# Designing a minibinder against a Thalassospira UPF0102 protein

The target is SAMN05428964_102431, a UPF0102 protein from Thalassospira.

Target sequence: MKSGRTARNAGIYERRKAERTGRRAEWVCTLWLRLCGYRILATRFRCPVGEIDIIAQKGNLIAAVEVKNRRNIYDALNALRPKQQQRIARALSTFATRIGHHGDLRFDIIAISNGWRLKHLKNAWML

The site combines a helical stretch of the target, from R20 to C36, with a strand running from W116 to K119. Tryptophans and leucines make much of it hydrophobic, while arginines and a lysine add positive charge. The binder is a helical protein of 65 residues.

Starting binder sequence: DNENEPLSPPRIRRVVELGKEVLRMAKEAEDPGHPKFVEYSRIAREIIAEPTSENVNALKRFYLD

Backbone model:
């Protein structure tokens, strides 16, 4: 009885811990972007065609930023499959249309590890 | 933006607010005595007291380290 309940509780605990870790990682990434002069337009943007972790603006540029909990940028790129890239692109196009943005769009990846160390790759993929 | 030019007044306001947010987060951390949070707080306090490009860049470098 205890072992079964403990195993189920451990699974719930690990899922909740992973969610909190993901939210903290996204917050650290927004702090980094704000330090670099971006304004954060949205976090965890969702629409029927896709979703984006962070949407940030600097001047005439709006970037969709995907956050991956990986040690380096190459692992983060490999974790982002083409289908997800397409969903992000569709979602950013939807967002830009909604706010009347006619300027540049860019797709970025941030690889973050240890809750704080990050590498930001601008223009990580194209439409 | 690779130069250590003076921050504009709007950017000064934003980086001071960022510094305050870093301090709040460090206080609320599960282990606020962890060396990383102690250093975050030190750098954030310097940005708040003296919002210069040099102090902002120090926090940026800390993230990359």
């Amino acid at each position: 009885m205890k072992s079964g309940r403990t195993a189920r509780n451990a699974g719930i605990y690990e899922r909740r811990k992973a969610e909190r870790t993901g939210r903290r990682a996204e917050w650290v990434c927004t702090l980094w972007l704000r330090l670099c002069g971006y304004r954060i337009l949205a976090t965890r943007f969702r629409c029927p065609v896709g979703e984006i972790d962070i949407i940030a603006q600097k001047g005439n540029l709006i970037a969709a930023v995907e956050v991956k909990n990986r040690r380096n940028i190459y692992d983060a790129l490999n974790a982002l499959r083409p289908k997800q890239q397409q969903r992000i692109a569709r979602a950013l196009s939807t967002f830009a249309t909604r706010i009347g943005h006619h300027g540049d769009l860019r797709f970025d990846i941030i690889a973050i590890s240890n809750g704080w160390r990050l590498k930001h790759l601008k223009n990580a993929w194209m439409l | 933006d690779n130069e250590n030019e003076p921050l504009s007044p709007p950017r000064i306001r934003r980086v001071v607010e960022l510094g305050k947010e870093v301090l709040r987060m460090a206080k609320e951390a599960e282990d606020p005595g962890h060396p990383k949070f102690v250093e975050y707080s030190r750098i954030a306090r310097e940005i708040i007291a003296e919002p210069t490009s040099e102090n902002v860049n120090a926090l940026k470098r800390f993230y990359l380290d």

Nothing here has been assayed: all structures and effects on binding are a model's predictions. Each mutant is compared with the template, the best design up to that point, and every substitution is in the binder.

## Helix 1 and the target helix

Binder E21 forms a hydrogen bond with target W27 and a salt bridge with target R34. What does E21→F do?

Prediction: It is expected to destabilize the complex, so E21 stays. The model cannot place this mutant reliably, but phenylalanine can form neither polar interaction, which may account for the loss.

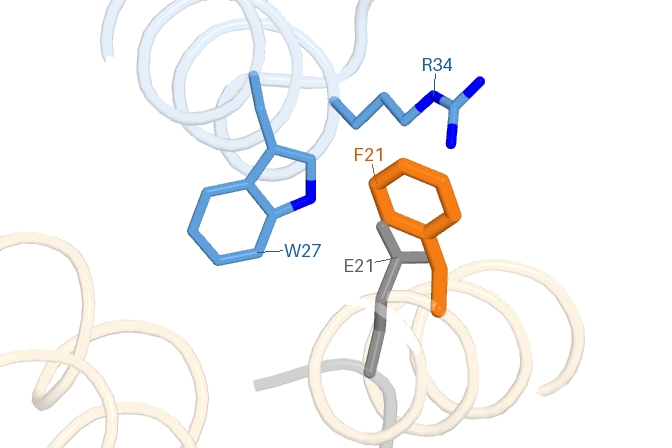
E21→F beside target W27 and R34, with the old side chain in gray, the new one in orange and target residues in blue. These views use one predicted model apiece and draw its polar contacts as dashes; the text goes by what most predictions agree on, which may be fewer bonds.

Binder L18 rests against target R34 and L35. How does L18→F fare?

Prediction: The substitution is predicted to destabilize the complex and is set aside. Its contacts are uncertain, though a rigid ring may fit this space less well than leucine.

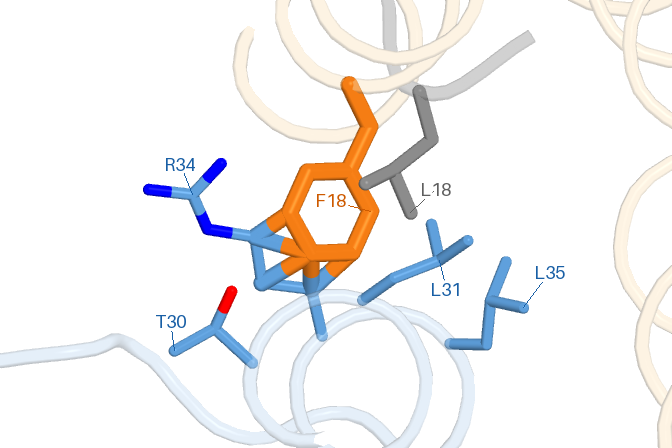
L18→F with target T30, L31, R34 and L35.

Binder R11 donates a hydrogen bond to the backbone of target L35. What follows from R11→N?

Prediction: Computed stability is about the same, and the template keeps R11. No dependable structure emerges for the mutant, but the outcome suggests that arginine's reach and charge are not essential here.

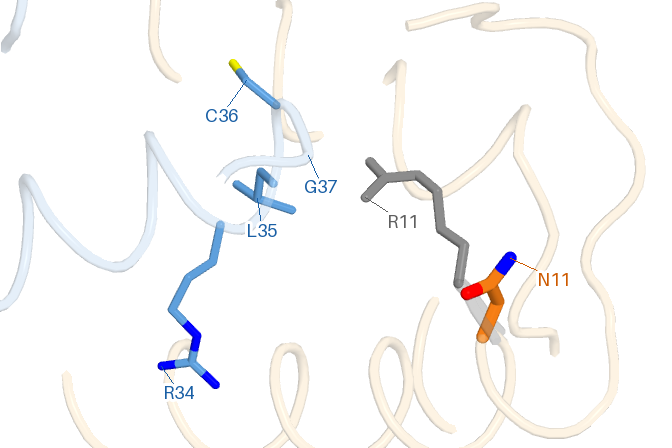
R11→N near target R34, L35, C36 and G37.

## Helix 3 between the target helix and strand

Binder Y63 touches target V28, L31, W32, L35 and L118, and shares a backbone hydrogen bond with L118. What is the effect of Y63→L?

Prediction: Leucine is predicted to stabilize the complex greatly, and this mutant becomes the template. L63 keeps the backbone bond and confines its packing to target L31 and W32. This hydrophobic patch probably accepts an aliphatic side chain more readily than a bulky ring with a polar tip, even though the ring touches more of it.

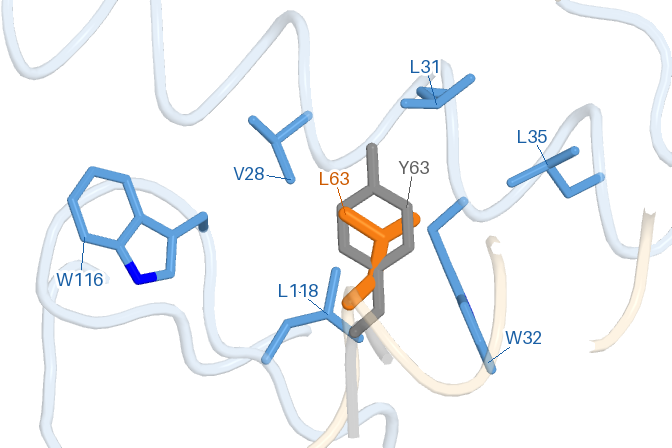
Y63→L among target V28, L31, W32, L35 and L118.

With binder L63 now against target L31 and W32, what happens on making L63→H?

Prediction: Modelling indicates that histidine destabilizes the complex, so the template is unchanged. H63 retains the backbone bond to target L118, touches that residue and adds a hydrogen bond to the backbone of target W116. Binder E21 also gains a bond to target W27. These additions apparently fail to repay the lost hydrophobic packing.

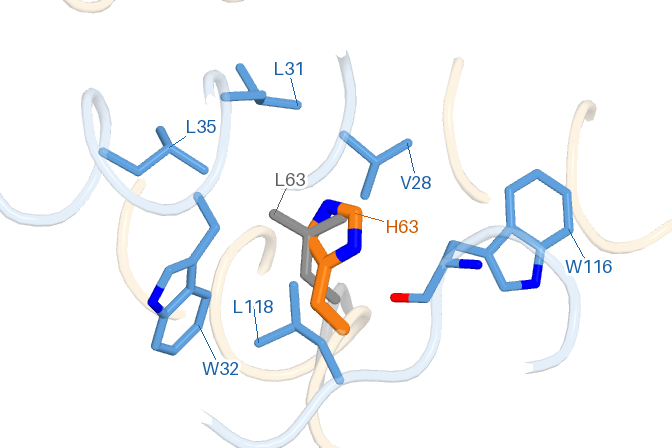
L63→H with target L31, W32, W116 and L118.

Starting from the same leucine and its contacts with target L31 and W32, how does L63→M compare?

Prediction: Methionine is predicted to stabilize the complex and is carried forward. M63 preserves leucine's contacts and also reaches target V28, although binder R11 loses a hydrogen bond to the backbone of target R34. A longer, flexible, nonpolar chain may fill the patch more fully without the bulk of a ring.

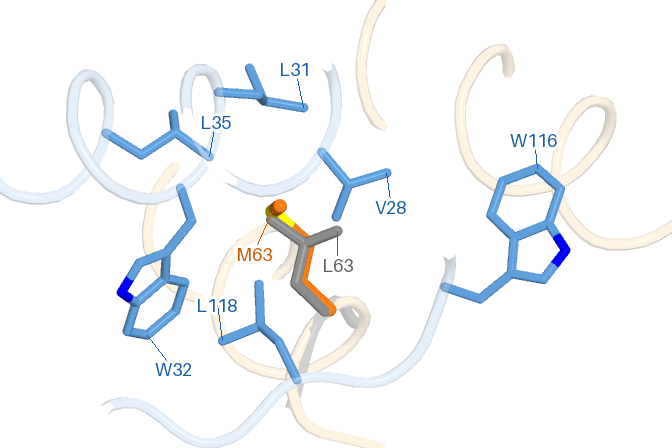
L63→M with target V28, L31, W32 and L118.

## Helices 2 and 3 along the hydrophobic surface

Binder Y40, in helix 2, lies against target W116. What does Y40→I bring?

Prediction: The complex is destabilized in the model, and Y40 is retained. I40 still meets W116, but binder H34 loses that tryptophan and binder V22 loses target W27. New contacts from binder V56 to target L35 and binder D65 to target K119 suggest that the binder settles differently without the ring.

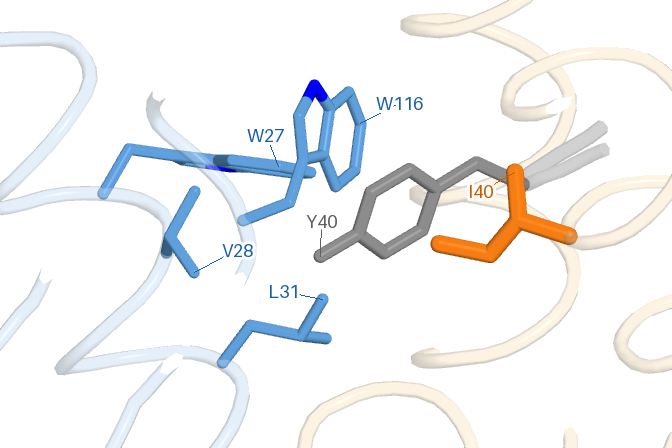
Y40→I near target W27, V28, L31 and W116.

In helix 3, binder L59 contacts target L35. How does the complex respond to L59→V?

Prediction: Valine is predicted to destabilize it severely and is not kept. V59 still touches L35, and binder R11 regains its bond to the backbone of target R34, so the contacts alone do not explain the loss. The shorter, beta-branched side chain may pack less snugly or suit the helix less well.

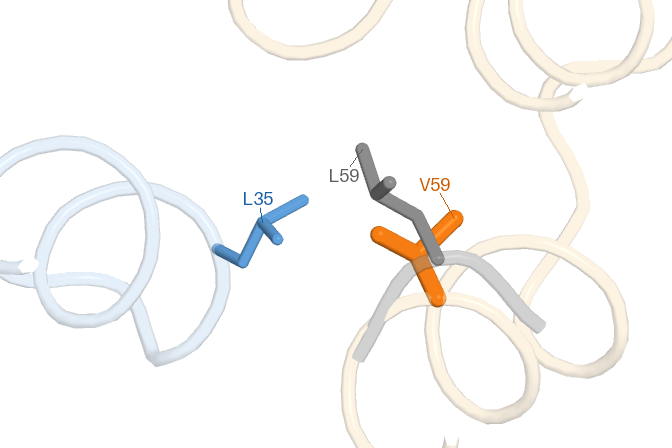
L59→V next to target L35.

Binder K60, also in helix 3, lies along target W32 and L35. What comes of K60→L?

Prediction: A large destabilization is computed, and K60 remains. The mutant's arrangement on the target is too uncertain to interpret. One possibility is that branched leucine cannot follow the surface as lysine's slender chain does.

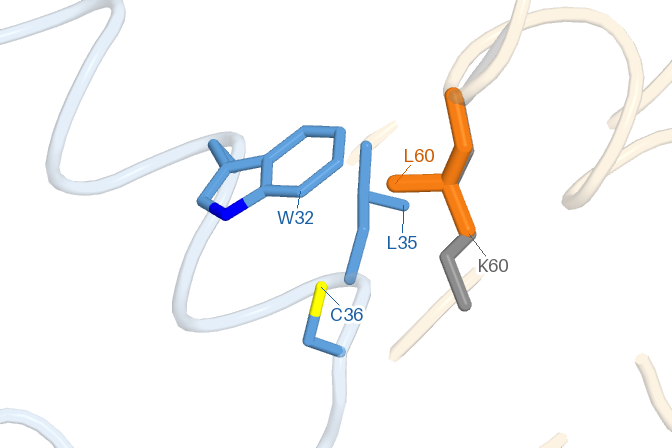
K60→L with target W32, L35 and C36.

Near the end of helix 3, binder L64 touches target W32 and L118. What does L64→F change?

Prediction: This substitution is expected to destabilize the complex and is dropped. F64 keeps target W32 but trades L118 for K119. Binder R11, K60 and D65 gain contacts with target R34, C36 and R117 respectively, while binder H34 loses target W116. Accommodating the ring may shift the binder into a poorer overall fit.

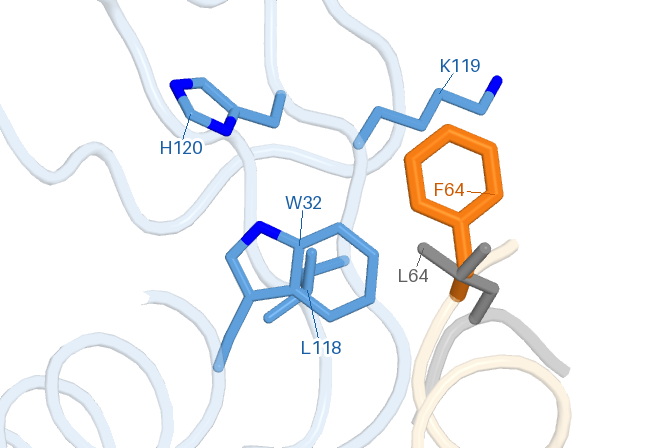
L64→F beside target W32, L118 and K119.

Back in helix 2, binder F37 sits against target W116. What is the result of F37→W?

Prediction: Tryptophan is predicted to stabilize the complex and joins the template. W37 holds on to target W116 while reaching target R24 and W27. Hydrogen bonds also return from binder R11 to the backbone of target R34, and between binder E21 and target W27. The larger ring probably helps by spanning the target's helix and strand.

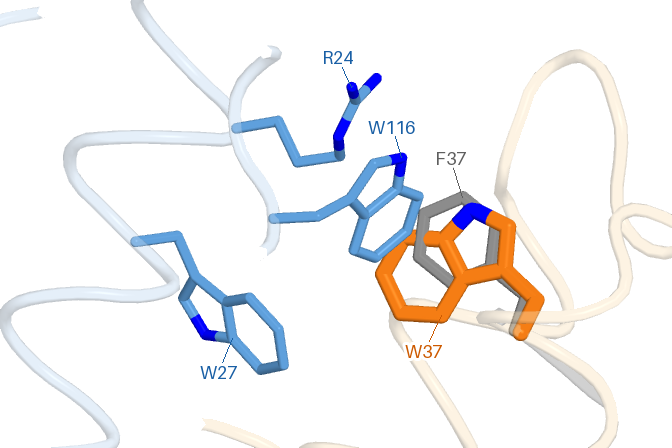
F37→W among target R24, W27 and W116.

## Around the target's tryptophans

Binder M25, in helix 1, leans on target W27. How does M25→R fare?

Prediction: Modelled stability hardly moves, so M25 stays. R25 also lies against W27, and binder R11 picks up a packing contact with target L35. Either long side chain seems able to cover the tryptophan.

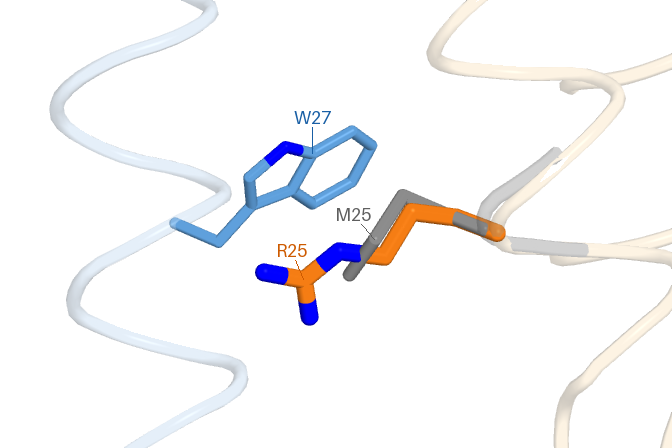
M25→R beside target W27.

Binder M63 meets target V28, L31 and W32. With W37 now in the binder, what does M63→Y do?

Prediction: Restoring tyrosine is predicted to destabilize the complex strongly, and methionine is retained. Y63 keeps the backbone bond and touches target V28, W32, L35 and L118, but not L31. Binder V22 loses target W27 and L31, and binder R11 loses its bond to target R34, while binder E21 and V56 gain target L31 and L35 respectively. The ring plausibly disturbs how helix 1 sits as well.

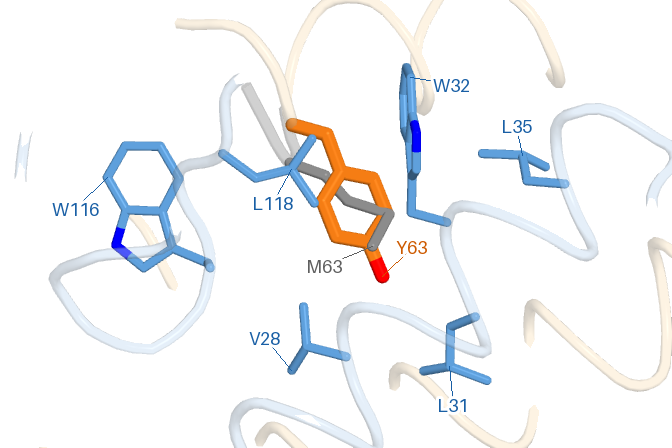
M63→Y among target V28, L31, W32, L35 and L118.

Binder Y40 still rests on target W116 in this template. What follows from Y40→N?

Prediction: The model has asparagine sharply destabilizing the complex, so Y40 stays. N40 still touches W116, and contacts appear from binder M63 to target W116 and binder E21 to target W27. However, binder V22, E30 and H34 lose their packing against target W27, R20 and W116 respectively. The V22 and H34 losses also occur with isoleucine, suggesting that tyrosine supports the surrounding interface.

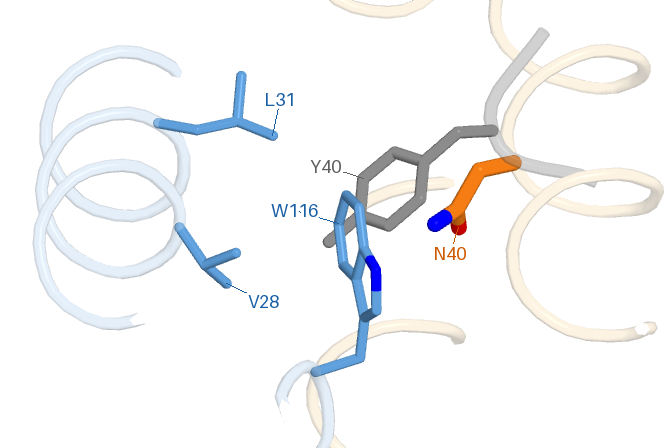
Y40→N near target V28, L31 and W116.

Binder L64 contacts target W32 and L118, and its backbone now forms a hydrogen bond with target R117. What is the effect of L64→E?

Prediction: It is expected to leave stability essentially unchanged and is not adopted. Of those contacts, E64 keeps only W32. Its negative charge may offset the losses near the target's basic strand, though no salt bridge appears.

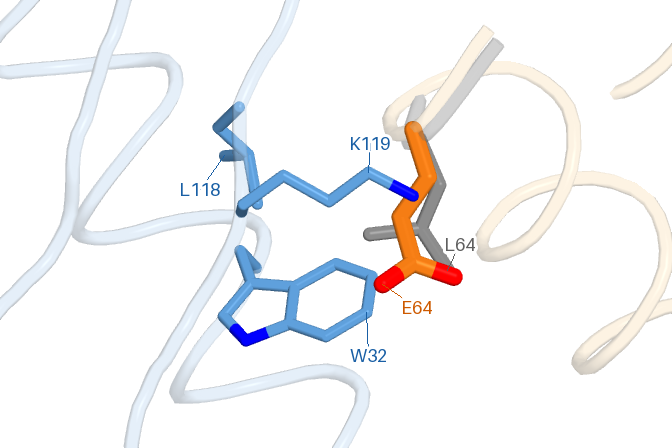
L64→E with target W32, L118 and K119.

Binder K60 continues to run alongside target W32 and L35. How does K60→M compare?

Prediction: The mutant is computed to be about as stable as the template, which keeps K60. M60 preserves both contacts and adds target C36, while binder R11 loses its bond to target R34. Taken with the leucine mutant on an earlier template, this suggests that an unbranched shape matters more here than charge.

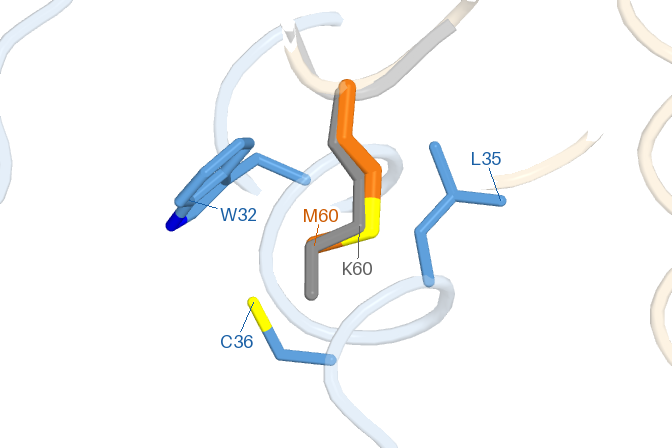
K60→M beside target W32, L35 and C36.

## The target's arginines

Binder E21 pairs with target R34 and accepts a hydrogen bond from target W27. What happens with E21→Q?

Prediction: The modelled effect is neutral, and E21 remains. Q21 replaces the salt bridge with a hydrogen bond to R34. The bond to W27 goes, as does the one from binder R11 to target R34. Since glutamine is tolerated and phenylalanine is disfavored, a polar partner for R34 may be enough.

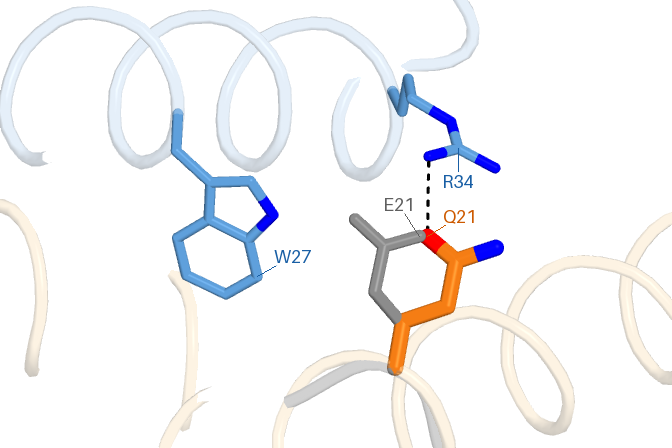
E21→Q with target W27 and R34.

Binder E30, in the loop after helix 1, lies against target R20 and forms a salt bridge with it. What does E30→R do?

Prediction: Little changes in predicted stability, and the substitution is not carried forward. R30 still touches R20 despite their like charges, and binder Y40 gains a contact with target L31. The salt bridge probably contributes little, perhaps because water screens the charges.

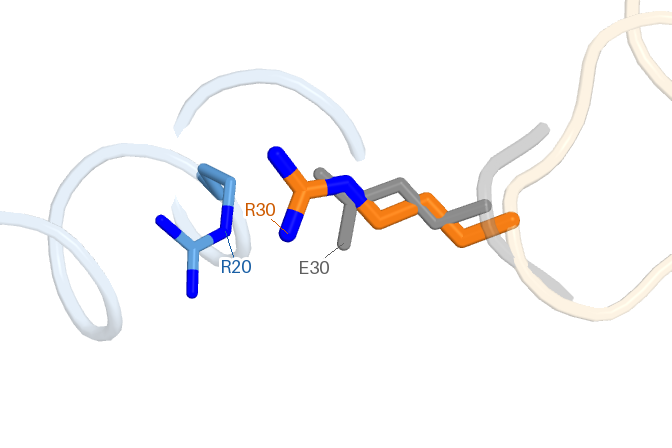
E30→R next to target R20.

## The whole interface

The best design carries F37→W and Y63→M relative to the start. It is predicted to form a far more stable complex, and its interface is modelled with confidence.

Final binder sequence: DNENEPLSPPRIRRVVELGKEVLRMAKEAEDPGHPKWVEYSRIAREIIAEPTSENVNALKRFMLD

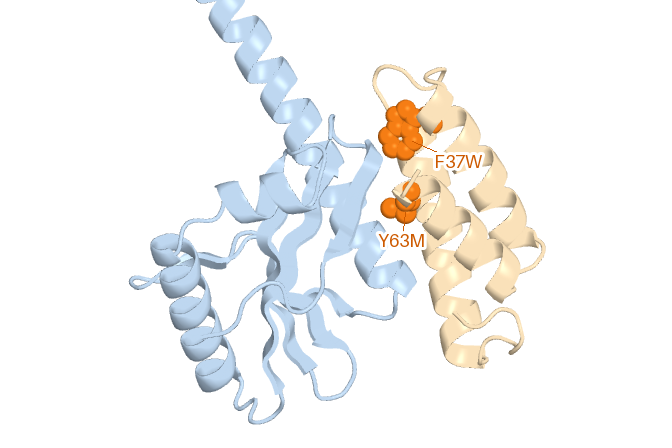
The final complex, with the target in pale blue, the binder in pale orange and the substituted side chains W37 and M63 as orange spheres.

## What this target wants from a binder

The predictions favor well-fitted hydrophobic packing from binder helices 2 and 3. Position 63 does best with a flexible, nonpolar chain against target V28, L31 and W32: methionine first, then leucine. Tryptophan at 37 links target R24 and W27 to W116, with tyrosine at 40 also against W116. Leucine is preferred at 59 against target L35, and a long, unbranched chain at 60 along target W32 and L35. In helix 1, the model favors leucine at 18 and glutamate or glutamine at 21, facing target R34.

Charge appears to matter less than shape, since binder positions 11, 21, 25, 30, 60 and 64 each accept a change of charge with little predicted effect. The predictions argue against phenylalanine at 18, 21 or 64, tyrosine or histidine at 63, isoleucine or asparagine at 40, valine at 59 and leucine at 60.